Student: This site on a thioredoxin-like fold domain-containing protein, from a hydrothermal vent metagenome, mixes greasy strand and helix surfaces with polar loops and charged side chains. How can a helical minibinder cover the first kind of surface while satisfying the second?

The target sequence is: MRVNIQLILGKQTTQSQATQNIWQSTCDDMALSLQVASTENEDGQLLVETLALRTLPALVVDSRVIAVGHPDKISATKILQSLKEKN

The starting binder is: DIEKLLRELAELVFELTEEFGFSSSITNKANFQFIEYLFSGSKKSAKKLLKFFKEFKKKLEKKGLDKSKAFKLFVSLIKKLEKEIKKQ

In silico complex, binder last:
Amino acid sequence: MRVNIQLILGKQTTQSQATQNIWQSTCDDMALSLQVASTENEDGQLLVETLALRTLPALVVDSRVIAVGHPDKISATKILQSLKEKN
Amino acid sequence: DIEKLLRELAELVFELTEEFGFSSSITNKANFQFIEYLFSGSKKSAKKLLKFFKEFKKKLEKKGLDKSKAFKLFVSLIKKLEKEIKKQ
Repeated sequence: MRVNIQLILGKQTTQSQATQNIWQSTCDDMALSLQVASTENEDGQLLVETLALRTLPALVVDSRVIAVGHPDKISATKILQSLKEKN
Repeated sequence: DIEKLLRELAELVFELTEEFGFSSSITNKANFQFIEYLFSGSKKSAKKLLKFFKEFKKKLEKKGLDKSKAFKLFVSLIKKLEKEIKKQ
């Protein structure tokens, strides 16, 4: 499966790090590559602007916002499994 | 545009759950149902998600959490979504 998966984070907090860890672990389990960006740098700021993101964190797949907030591992797995099965 | 409305409504669900301290499971359900719509494009999946947004709206109203600008925007987008779904 060839998809561009990006996690866009706001400011670094314990919660944002936990969310990154969940998405990274879920991607690792499924042999998917995850790119991470943060609004603490220009790349993340540009993504927020370009995609008109209302809230962070946001998971973006192929330039479409797929999920927002702080999913647990079970929810993150279901989300990515749905993408893989329908692809 | 139904997809854009559904995305904005899901973002508002997250925003409202964070503002009022509700469980993240509410946002997780919105995320999953939005993905179902993205890959089916069906009227059925859009209506399912619309029902979810209406139930959350009622939850907020019952708790008296219906006075913020975010809630008012949420209600207005639900009405727009209803209109767009009926056009299909």

Tutor: We can examine that one replacement at a time. All structures and binding effects here are computed, not measured.

Student: In the first round, is the L38Y variant a stronger or weaker binder than the starting design?

Tutor: Neither; predicted binding is equivalent. Leu38, on the binder's second helix, only grazes the target. Tyrosine rests against target Arg64 and Ile66, but to no advantage, so the starting design remains the current lead.

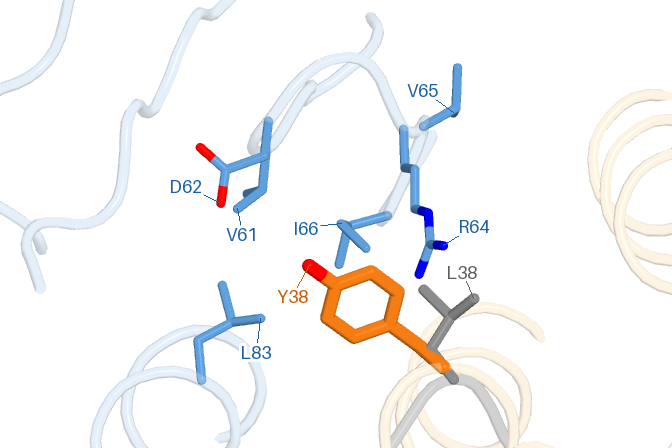
L38Y near target Arg64, Val65 and Ile66, with the old side chain gray, the new one orange and target residues blue. These views use one predicted model apiece and draw its polar contacts as dashes; some don't hold up in repeat predictions, and the text doesn't count them.

Student: How does E3M compare with the current lead in affinity?

Tutor: It is predicted to match it closely. Glu3, on the binder's first helix, forms a salt bridge with target Arg64, which methionine hardly reaches. Glutamate stays.

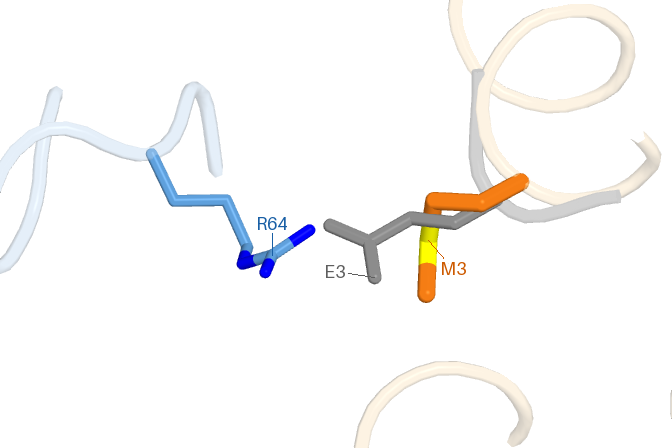
E3M beside target Arg64.

Student: Explain briefly how L38F changes binding.

Tutor: It leaves modelled binding as is. Phenylalanine leans on target Arg64 and Ile66 more than leucine does, and binder Phe34 gains contact with Ile66. As with tyrosine, the extra packing earns nothing, so leucine stays.

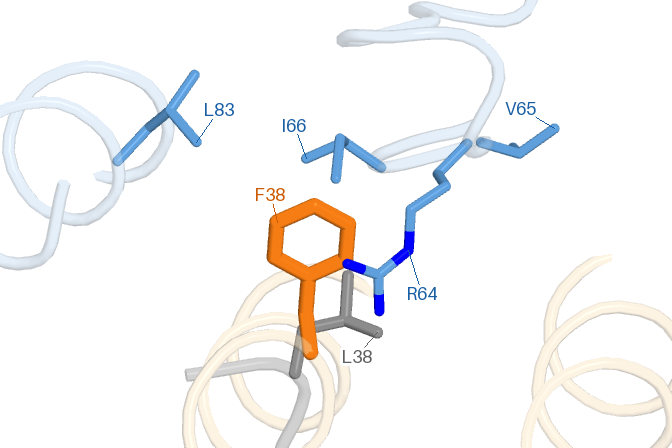
L38F with target Arg64, Val65, Ile66 and Leu83.

Student: How would you rate F14S?

Tutor: Neutral, by prediction, and not adopted. Phe14, on the binder's first helix, covers target Thr55, Pro57, Val68, Gly69 and His70. Serine gives up most of that, but binder Glu11 gains hydrogen bonds with Thr55, which may compensate.

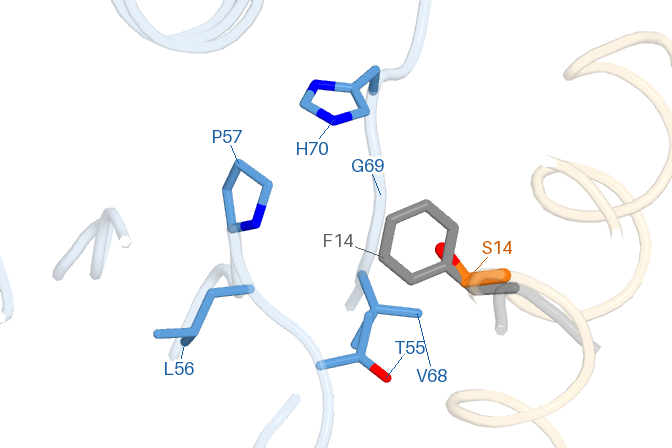
F14S among target Thr55, Pro57, Val68 and His70.

Student: Does E3L outperform the current lead?

Tutor: No, they are expected to bind alike. Leucine loses the salt bridge and merely brushes target Arg64. Together with methionine, this suggests the bridge is dispensable, though binder Glu3 is retained.

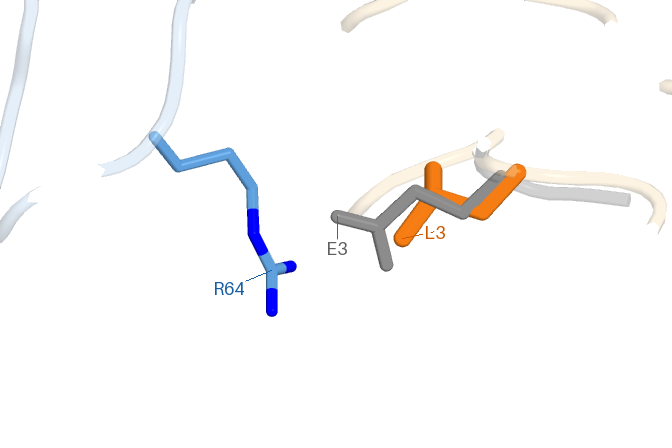
E3L next to target Arg64.

Student: Should L38G be avoided?

Tutor: Yes, predicted binding drops. Leucine lightly touches target Arg64, Val65 and Ile66, whereas the glycine variant cannot be placed reliably, so its contacts are unknown. Glycine may loosen the helix or remove bulk that leucine and both aromatics supply.

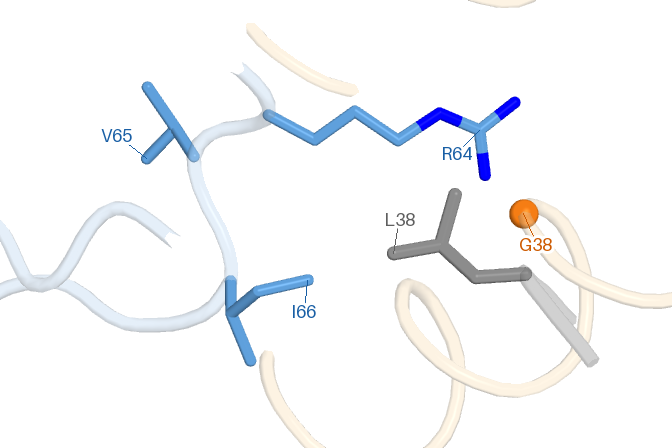
L38G with target Arg64, Val65 and Ile66.

Student: Which describes F14Y: stronger than the current lead, or weaker?

Tutor: Neither; computed binding is equivalent. Tyrosine keeps most of phenylalanine's packing and adds hydrogen bonds to target His70 and the backbone of target Leu56. These may only repay the cost of taking its hydroxyl out of water. The lead is unchanged.

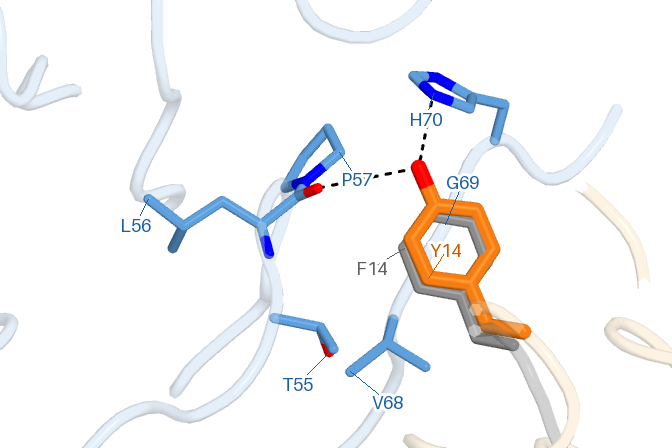
F14Y among target Thr55, Leu56, Val68 and His70.

Student: I would like to know how F14N compares in affinity.

Tutor: It is predicted to outperform the current lead, and takes its place. Asparagine trades the ring's broad coverage for a hydrogen bond to target Thr55, still nestling against Thr55 and Val68. Binder Arg7 also gains a hydrogen bond to the backbone of target Ala52. Since serine and tyrosine bring no gain, the placement of the amide seems to matter more than polarity alone.

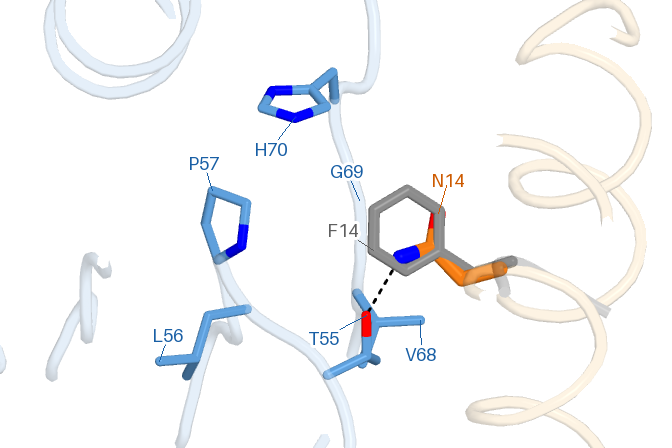
F14N among target Thr55, Pro57, Val68 and Gly69.

Student: What does F32L do to binding?

Tutor: It boosts predicted binding and joins F14N in the current lead. On the binder's second helix, both side chains lie against target Lys78 and Ile79, so the contacts do not explain the gain. Leucine may simply fit that helix face more comfortably.

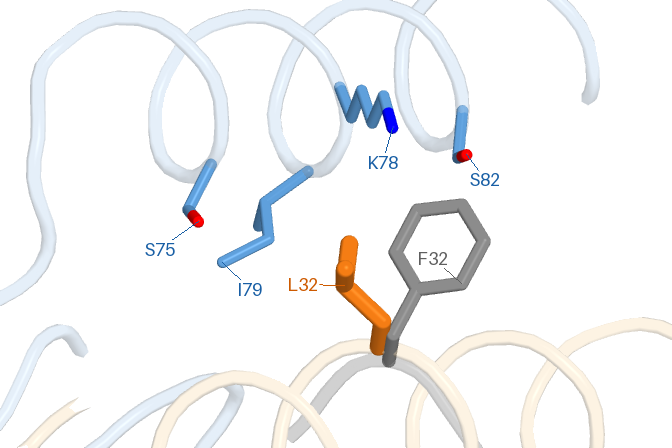
F32L facing target Ser75, Lys78, Ile79 and Ser82.

Student: Rate N14H as a replacement.

Tutor: Harmful to binding, the prediction says. Histidine sits against target Thr55 and Gly69, but loses asparagine's hydrogen bond to Thr55 and its packing with Val68. That supports a specific role for the amide, which stays.

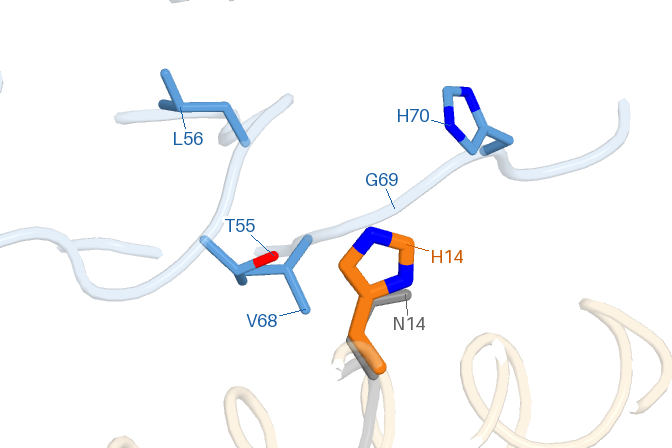
N14H near target Thr55, Val68 and Gly69.

Student: Does N31Y bind better than the current lead?

Tutor: No, it is predicted to underperform badly. Asn31, on the binder's second helix, lies against target Ala67 and hydrogen-bonds to the backbone of Val68. With tyrosine, no dependable bound arrangement emerges. The bulky ring probably cannot reproduce that close approach to the target strand.

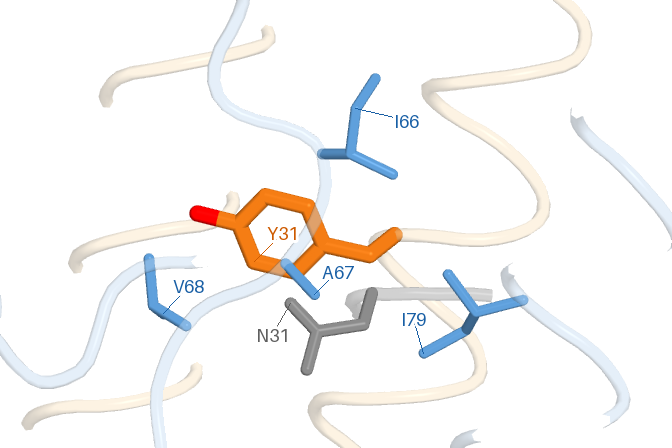
N31Y with target Ile66, Ala67, Val68 and Ile79.

Student: Is N28Y one to avoid?

Tutor: Yes, modelled binding drops sharply. Asn28, on the same binder helix, tucks against target Pro71 and Ser75, while tyrosine keeps only Ser75. This junction of loop and helix may have too little room for a ring.

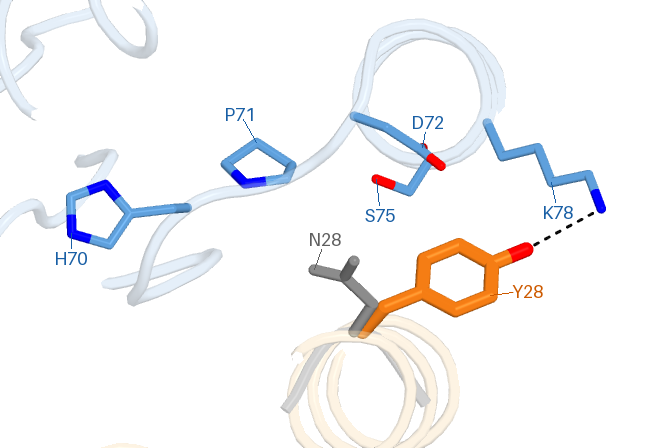
N28Y near target Pro71, Asp72 and Ser75.

Student: Is the F39T variant stronger or weaker than the current lead?

Tutor: Stronger, by prediction, so it is carried forward. Phe39, farther along the binder's second helix, contacts target Leu83 and Lys86; threonine meets Ser82 and Lys86. Binder Phe34 and Leu38 now press on target Ile66, suggesting that the smaller residue lets the helix settle against the strand.

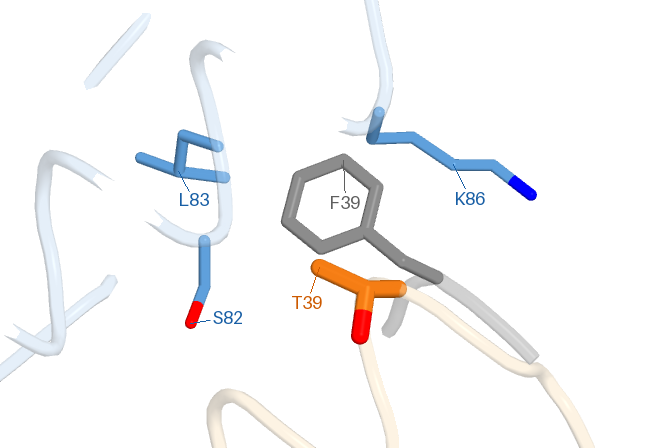
F39T facing target Ser82, Leu83 and Lys86.

Student: How does the affinity of K63E compare?

Tutor: It is expected to match the current lead, and is not kept. On the binder's third helix, neither lysine nor glutamate makes lasting contact with the target, which probably explains the indifference to charge.

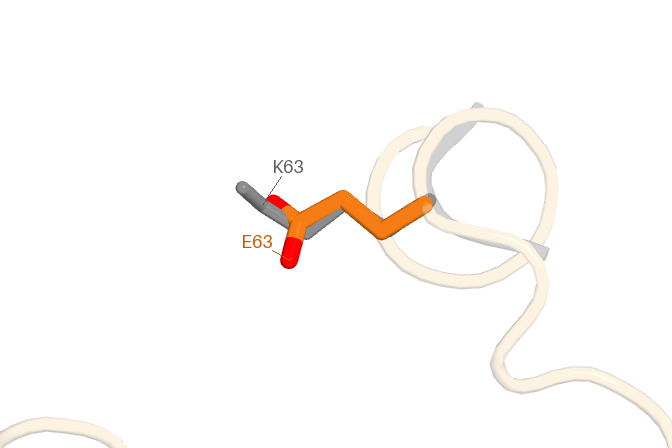
K63E, with no target residue close enough to draw.

Student: Explain how E8D changes binding.

Tutor: It erodes predicted binding. Glu8, on the binder's first helix, scarcely meets target Arg54, and aspartate forms a salt bridge with it. However, binder Ile35 loses its packing with target Ile79, as does binder Leu38 with target Ile66. Those hydrophobic losses plausibly outweigh the new charge pair, and glutamate stays.

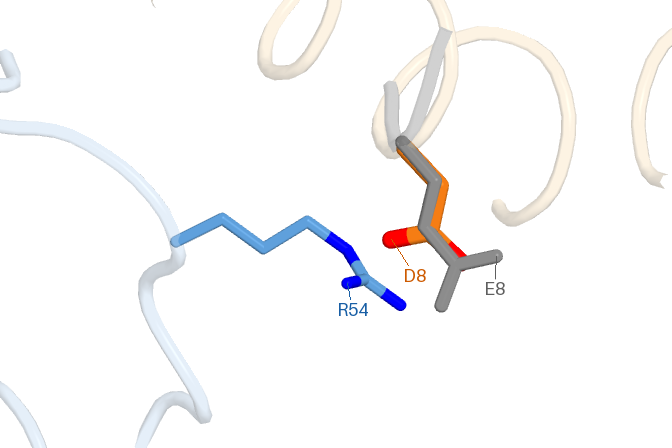
E8D beside target Arg54.

Student: What rating does L73E get?

Tutor: Neutral for computed binding, so the lead stands. Leu73, on the binder's fourth helix, skims target Arg54. Glutamate makes a salt bridge there, and binder Glu15 switches from packing against Arg54 to pairing with its charge. Such bridges may add little because water competes for the charges.

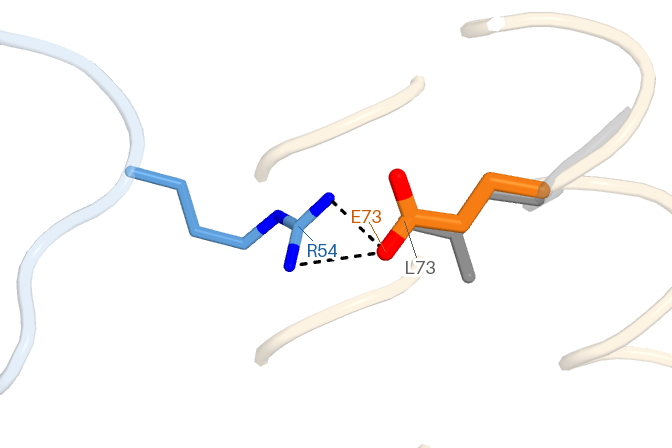
L73E next to target Arg54.

Student: Which design is best overall?

Tutor: The one carrying F14N, F32L and F39T. It is predicted to bind far better than the start, with a confidently modelled interface.

Its sequence is: DIEKLLRELAELVNELTEEFGFSSSITNKANLQFIEYLTSGSKKSAKKLLKFFKEFKKKLEKKGLDKSKAFKLFVSLIKKLEKEIKKQ

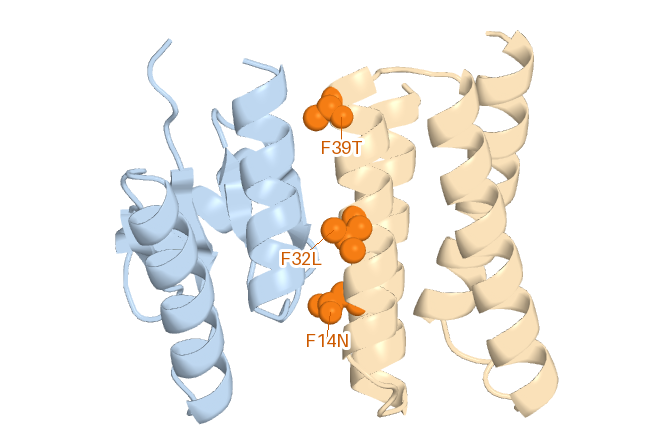
The whole final complex, with the target pale blue, the binder pale orange and the side chains changed by F14N, F32L and F39T as orange spheres.

Student: What does this target want from a binder?

Tutor: The predictions favor an interface carried by two helices. On the first, binder Asn14 offers a compact amide to target Thr55, while binder Arg7 and Glu11 hydrogen-bond to the target backbone at Leu51, Ala52 and Arg54. On the second, they favor small polar side chains at binder Asn28 and Asn31, against target Pro71 and the Val68 backbone respectively.

Hydrophobic packing does the rest: binder Leu32 on target Lys78, binder Ile35 on target Ile79 and Leu83, and binder Phe34 and Leu38 on target Ile66. Leucine at 32 and threonine at 39 are both preferred to phenylalanine, whereas 38 accepts an aromatic ring.

The predictions argue most strongly against tyrosine at binder positions 28 and 31, and also against glycine at 38, histidine at 14 and aspartate at 8. Extra salt bridges to target Arg54 bring no predicted gain, and the one to target Arg64 appears optional.